# Side-chain swaps in a minibinder against a divalent cation tolerance protein

A surface that mixes carboxylates with aromatic rings poses an awkward problem: a binder must cover the nonpolar groups without stripping water from charges it cannot pair. The site examined here, on the divalent cation tolerance protein from Actinomycetes, is such a surface, spread over helices, strands and loops.

Target sequence: MDTEVVEVVVTGPDAGWLAGYTRTLVEERLAACGHQLTAIRSVYRWEGAVHDDPEARVALHTRRSLVPALVARTRELHPYDVPCVLAVPVVGGDPDYLRWVLTETREPETREPETREPETGDP

Starting minibinder, 73 residues: GYSEEDEREAERRFDGRARTARGRWRLRKYAAMSPEDLEEAMRERAERNKLIPPDLAVAMADVYARELRRRLR

In the starting model, binder helix 2 lay against target Y44, W46 and Y80 and formed salt bridges with target E47, E55 and D81. Helix 1 reached target P79, while the loop after helix 3 met the target's helices around W17 and L77.

All structures were predicted, and each effect reflects a computed score for the interface, not a measurement. Each mutant was compared with its parent, the best design up to that point. Swaps always refer to binder residues.

## L51->V

Binder L51, in the loop after helix 3, rested against target W17, G20, Y21 and L77. Replacing it with valine was predicted to diminish binding. The mutant could not be placed reliably on the target, but valine is shorter and branches nearer the backbone, so it may have fallen short of this nonpolar patch.

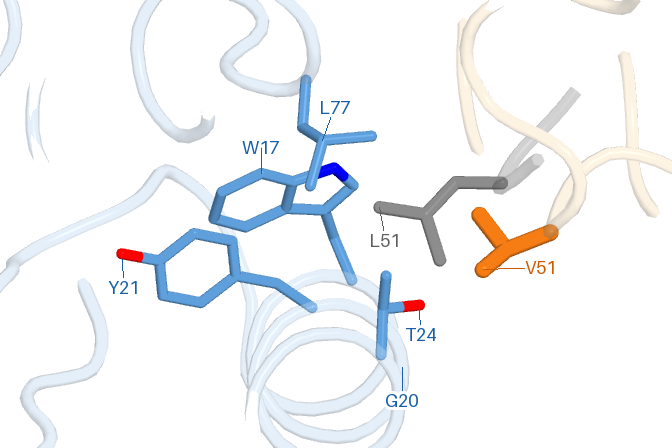
L51->V, with the old side chain in gray, the new one in orange, and target W17, G20, Y21 and L77 in blue. Each close-up shows one of several predicted models, with close polar atoms joined by dashes; the description keeps to bonds found in a majority of the models.

## L51->G

Glycine removed the same leucine side chain from target W17, G20, Y21 and L77 altogether. The mutant was inferior by the score, and its binding mode was uncertain. Lost nonpolar surface and a more flexible loop could both have contributed.

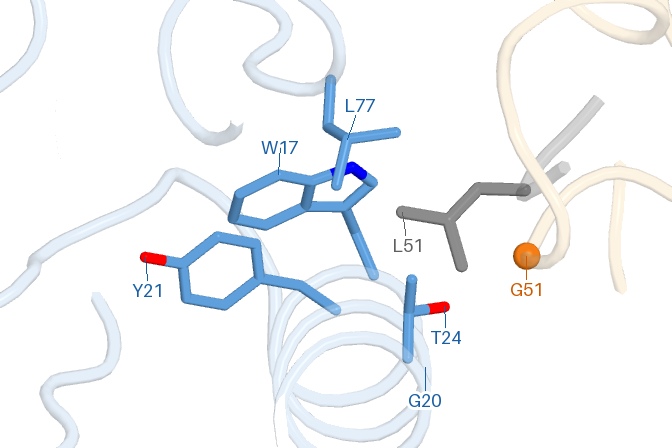
L51->G beside target W17, G20, Y21 and L77.

## R17->K/R26->A

Two binder arginines changed together: R17 in helix 1, which lay against target P79, and R26 in helix 2, which formed a salt bridge with target D81. The pair was computed to be unfavorable, and no dependable complex emerged. Alanine cannot pair with a carboxylate, although its effect could not be separated from that of the lysine.

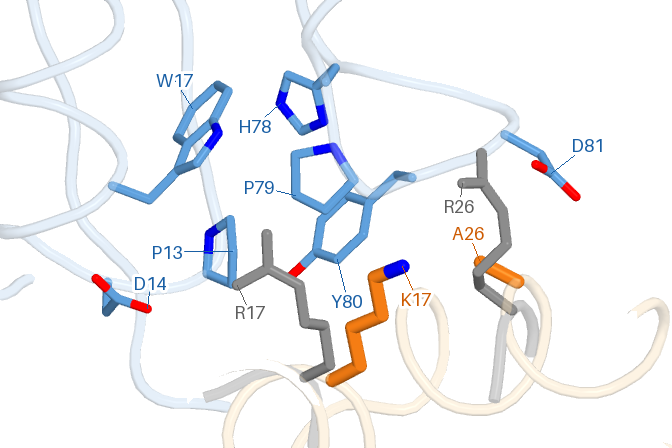
R17->K/R26->A near target P13, P79, Y80 and D81.

## K50->P

Binder loop residue K50 touched target T24 and formed a salt bridge with target E28. Proline here was predicted to boost binding, and the mutant became the parent. P50 gave up both contacts and settled against target L77, which binder L51 no longer touched. Proline restricts the backbone, so it may have held the loop in a shape suited to the target, outweighing the lost ion pair.

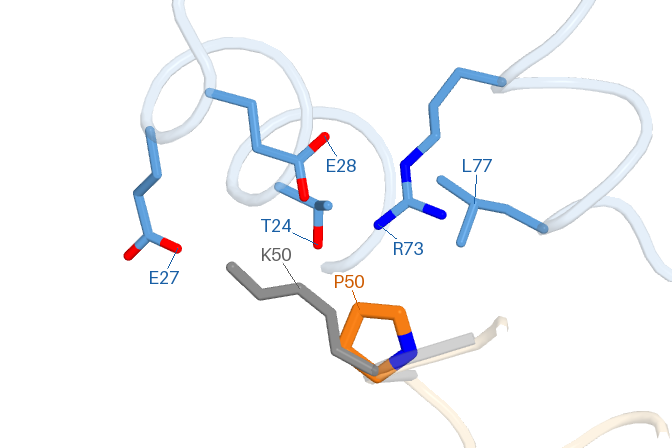
K50->P with target T24, E28 and L77.

## R26->M

In the new parent, binder R26 paired with target D81 and hydrogen-bonded to the backbone of target Y80. Methionine, long but uncharged, came out behind in the prediction. It made only a packing contact with D81, and binder A21 lost its packing against target Y44 and W46. The carboxylate was probably better served by a cationic partner.

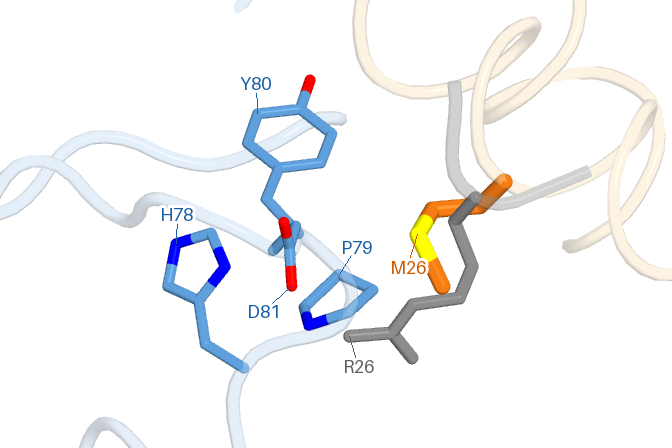
R26->M beside target P79, Y80 and D81.

## N49->H

Binder loop residue N49 leaned on target L77 and hydrogen-bonded to its backbone. Histidine in its place was expected to reduce affinity sharply. No reliable arrangement was obtained, so the cause is conjectural: the bulkier ring may have been unable to reproduce the small amide's hydrogen-bond geometry.

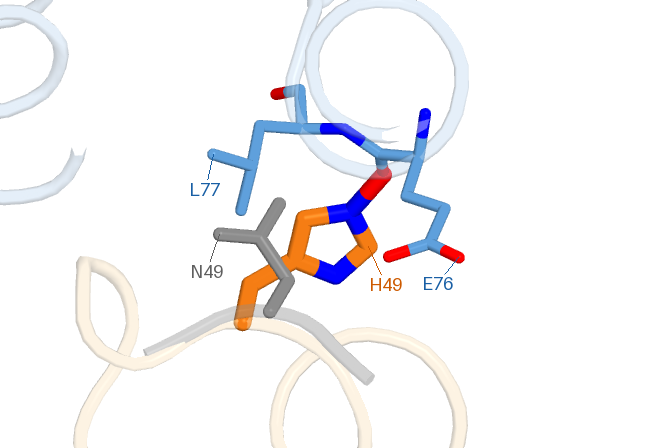
N49->H next to target E76 and L77.

## L51->F

Phenylalanine introduced an aromatic ring where binder L51 met target W17, G20 and Y21. This mutant was far inferior by the score and had no well-defined position on the target. Together with valine and glycine, it suggested that the patch selects for leucine's size and shape as well as its hydrophobicity.

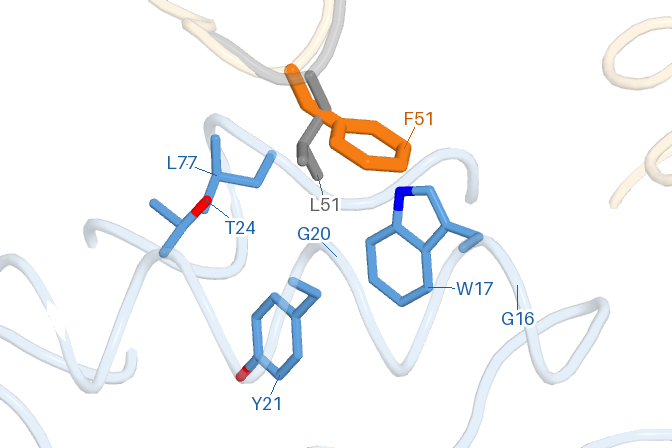
L51->F among target W17, G20, Y21 and T24.

## A21->L

Binder A21, at the start of helix 2, sat against target Y44, W46 and H51, with backbone hydrogen bonds to target Y44 and D53. Enlarging it to leucine was computed to be strongly unfavorable. The new contacts could not be assigned, but the surrounding rings probably left little room, and pushing the helix away would also strain those hydrogen bonds.

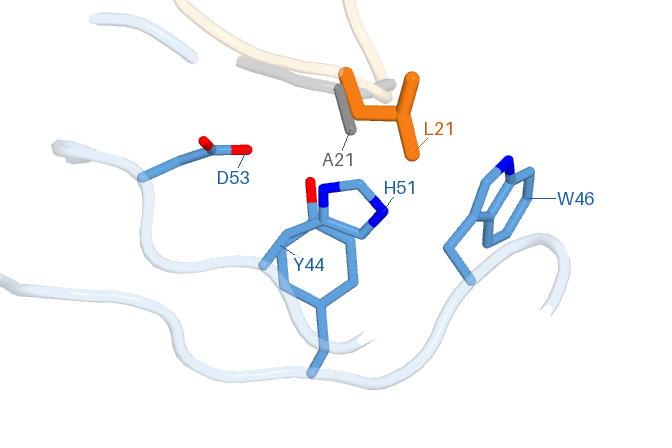
A21->L with target Y44, W46, H51 and D53.

## G16->A

Binder G16, in helix 1, only grazed target P13 and D14. The alanine mutant came out ahead in the prediction, and the swap was carried forward alongside K50->P. The added methyl group rested against target D14. Alanine also favors helices more than glycine does, so the gain may reflect both the contact and a steadier helix.

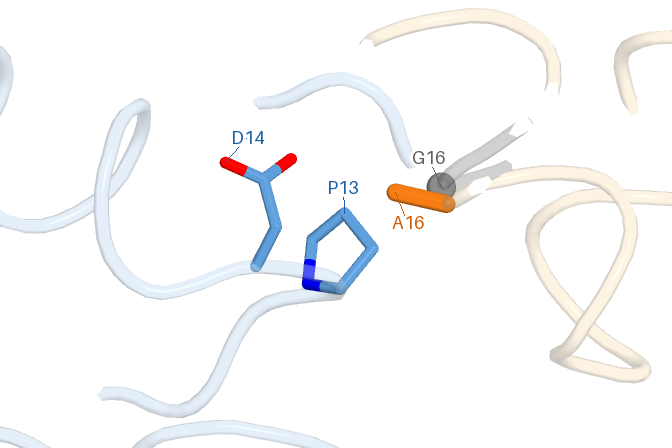
G16->A beside target P13 and D14.

## R17->T

Binder R17 now lay across target P13 and P79 and formed a salt bridge with target D14. Threonine was predicted to diminish binding. It lost the salt bridge and merely brushed the two prolines, which suggested that this position needs a side chain long enough to cover them.

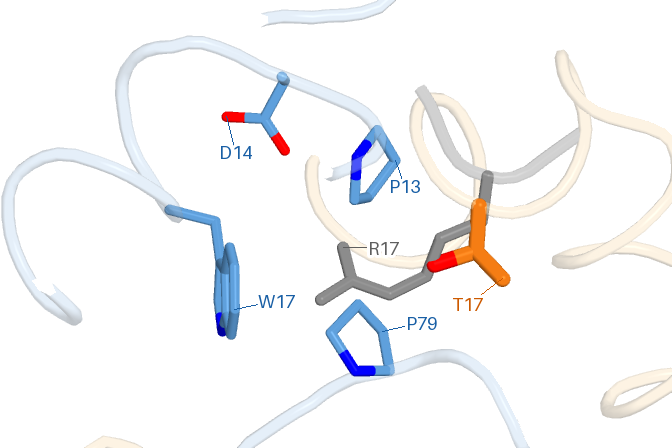
R17->T near target P13, D14 and P79.

## P50->S

Serine replaced binder P50, whose ring contacted target L77. The mutant fell far behind in the prediction, with no trustworthy bound structure. A small polar residue supplies neither proline's backbone restraint nor its nonpolar ring, and either loss could account for the result.

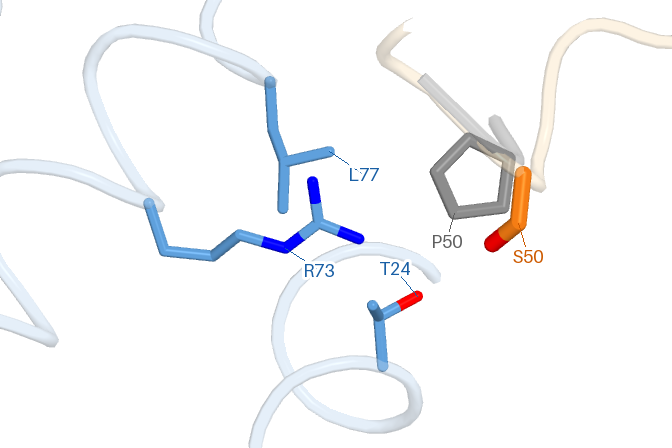
P50->S, laid onto the parent's pose, with target T24, R73 and L77.

## L51->R

Arginine put a charge where binder L51 covered target W17, G20 and Y21. The swap was expected to reduce affinity. R51 retained only the G20 contact and lay close to target R23. Binder P50 shifted from target L77 to T24, and binder R45 gained a hydrogen bond to the L77 backbone. Lost aromatic contacts and repulsion between like charges probably outweighed that addition.

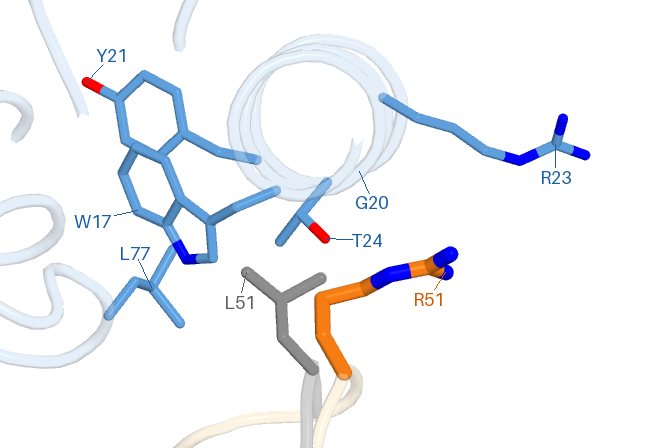
L51->R with target W17, G20, Y21 and R23.

## R17->H/R22->N

Binder R17 engaged target P13, D14 and P79. Binder R22, in helix 2, lay against target Y44, W46 and Y80, paired with E55 and hydrogen-bonded to the V82 backbone. Swapping them for histidine and asparagine was predicted to diminish binding greatly.

H17 touched target P79 and bonded to its backbone, while N22 kept target W46 and Y80 and bonded to the backbone of D81 and V82. Both salt bridges disappeared, as did the contact of binder A16 with target D14 and the hydrogen bonds from binder T20 and R26 to target Y80. The shorter side chains apparently could not span the same partners, but neither swap could be blamed alone.

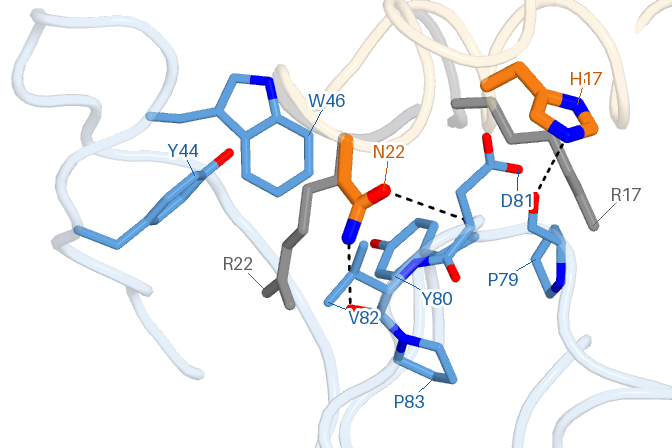
R17->H/R22->N with target Y44, W46, P79, Y80, D81 and V82.

## R26->K/K29->N

Binder R26 and K29, a turn apart on helix 2, both formed salt bridges with target D81, and R26 also bonded to the target Y80 backbone. The double mutant was inferior by the score. K26 kept its salt bridge without the backbone bond, and N29 scarcely reached D81. Weaker charge pairing is a plausible cause, though the two swaps were not tested separately.

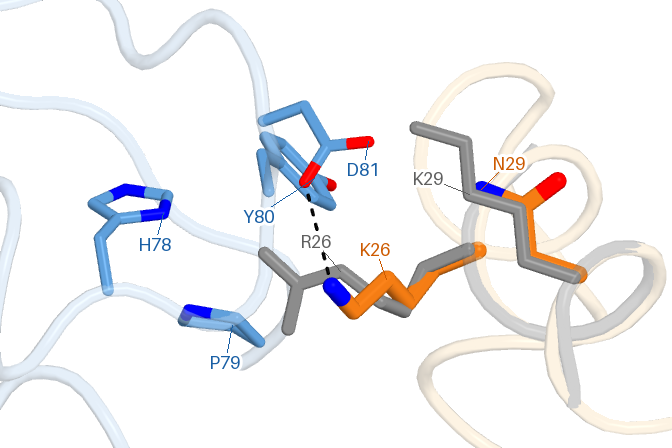
R26->K/K29->N beside target Y80 and D81.

## R26->H

Histidine replaced binder R26, the partner of target D81 and the Y80 backbone. The swap was computed to be highly unfavorable. H26 instead touched target P79 and hydrogen-bonded to its backbone, while binder R22 traded its bond to target V82 for a backbone hydrogen bond with target Y44. Short and mostly neutral, histidine probably failed, like methionine, to complement the charge of D81.

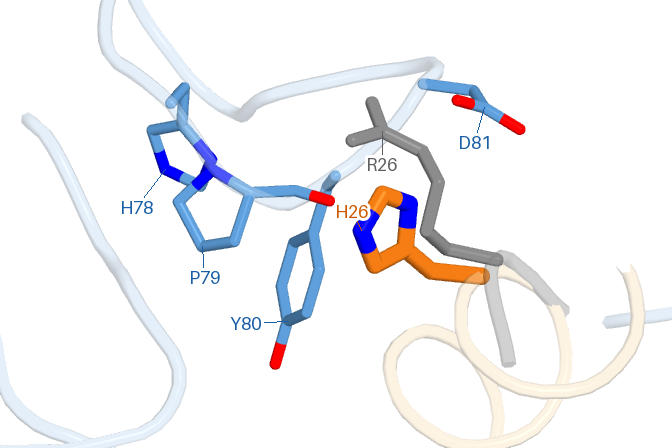
R26->H near target P79, Y80 and D81.

## R45->E

Binder R45, in helix 3, hydrogen-bonded to the backbone of target H78. Reversing its charge was expected to reduce affinity substantially, and the modelled complex was too uncertain to interpret. Glutamate cannot donate a hydrogen bond to a backbone carbonyl, and it may also have been repelled by this acidic site.

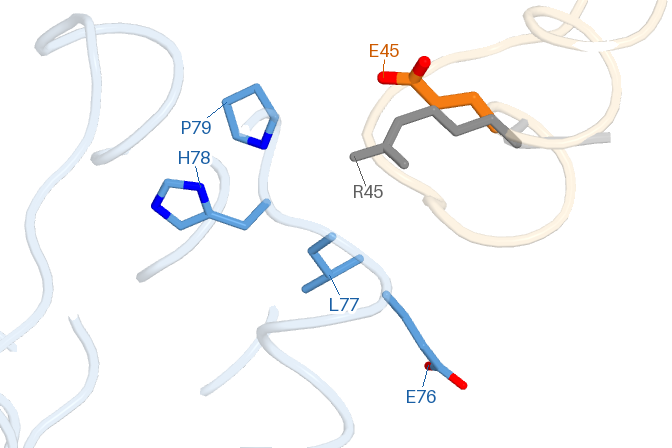
R45->E, laid onto the parent's pose, with target E76, L77, H78 and P79.

## R17->L/L68->G

Binder R17 contacted target P13 and P79 and paired with D14, whereas binder L68, in helix 4, had no lasting contact with the target. The double mutant was superior by the score and became the parent with both swaps.

L17 gave up the salt bridge but kept both prolines and added target Y80. Binder R22 gained a backbone hydrogen bond with target Y44, while binder W25 and R26 lost their hydrogen bonds to target D81 and Y80, respectively. G68 still made no steady contact. Better nonpolar coverage by leucine is the likelier explanation, and fits the threonine result, but a contribution from G68 was not excluded.

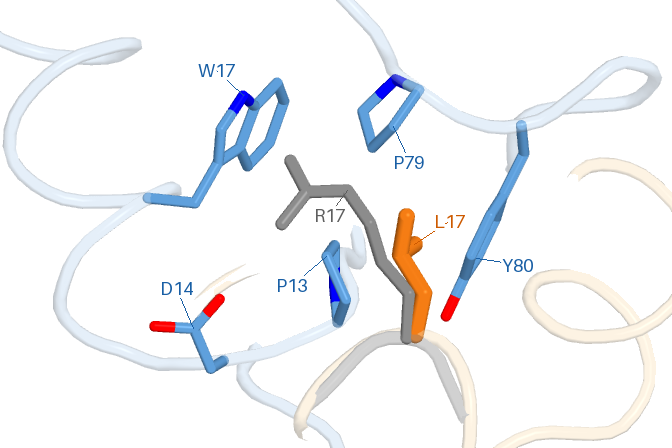
R17->L with target P13, D14, P79 and Y80.

## W25->H/M42->L

Binder W25, in helix 2, lay against target W46, E47 and D81, and binder M42, in helix 3, had no persistent target contact. Histidine and leucine at these positions left predicted binding essentially unchanged, so the parent was retained. H25 still touched W46 and D81 and formed hydrogen bonds to E47 and D81, while L42 gained no partner. The polar bonds may have offset the smaller ring.

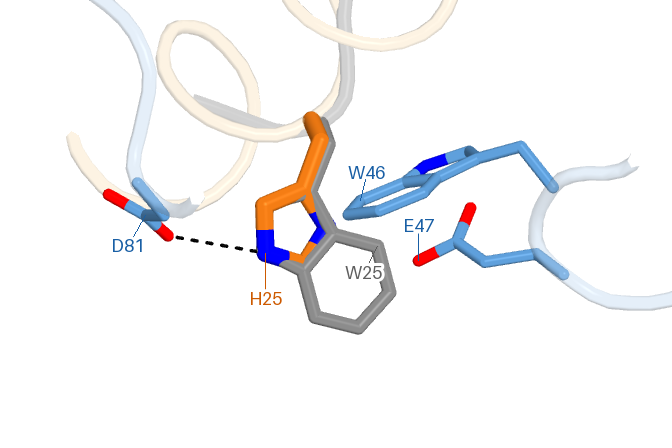
W25->H beside target W46, E47 and D81.

## The design carrying G16->A/R17->L/K50->P/L68->G

The best design of the series combined these four swaps. It was far superior to the starting minibinder by the score, and its interface was predicted with confidence.

Final sequence: GYSEEDEREAERRFDALARTARGRWRLRKYAAMSPEDLEEAMRERAERNPLIPPDLAVAMADVYAREGRRRLR

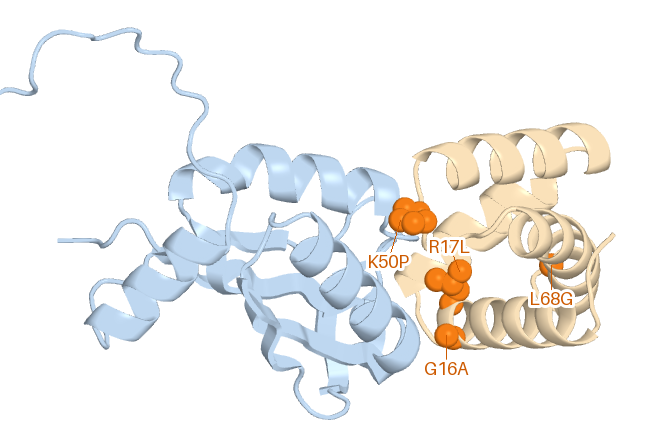
The whole final complex, with the target in pale blue, the binder in pale orange and the side chains that differ from the start as orange spheres.

## What the target asks of a binder

Along binder helix 2, the predictions favored a small residue accompanied by long cations. A21 fitted against target Y44, W46 and H51, R22 spanned the target's aromatic rings and E55, and R26 and K29 paired with target D81. The evidence for R22 and K29 came only from double mutants, as did the tolerance for histidine at position 25. Binder R28 paired with target E47 but was never varied.

On helix 1, the predictions favored alanine at 16 and, with the caveat of its accompanying swap, leucine at 17 over target P13, P79 and Y80. In helix 3 and the following loop, they favored R45 and N49 as hydrogen-bond partners for the target backbone, proline at 50 against target L77, and leucine at 51 on target W17, G20 and Y21.

The changes to avoid, by the same predictions, were bulk at binder position 21, neutral residues at 26, an acid at 45, histidine at 49, threonine at 17 and serine at 50. At 51, smaller, aromatic and charged replacements all fared worse than leucine. Salt bridges were not equally valuable in these models: those to target D14 and E28 were given up in mutants that came out ahead, whereas every mutant that removed one to target D81 came out behind.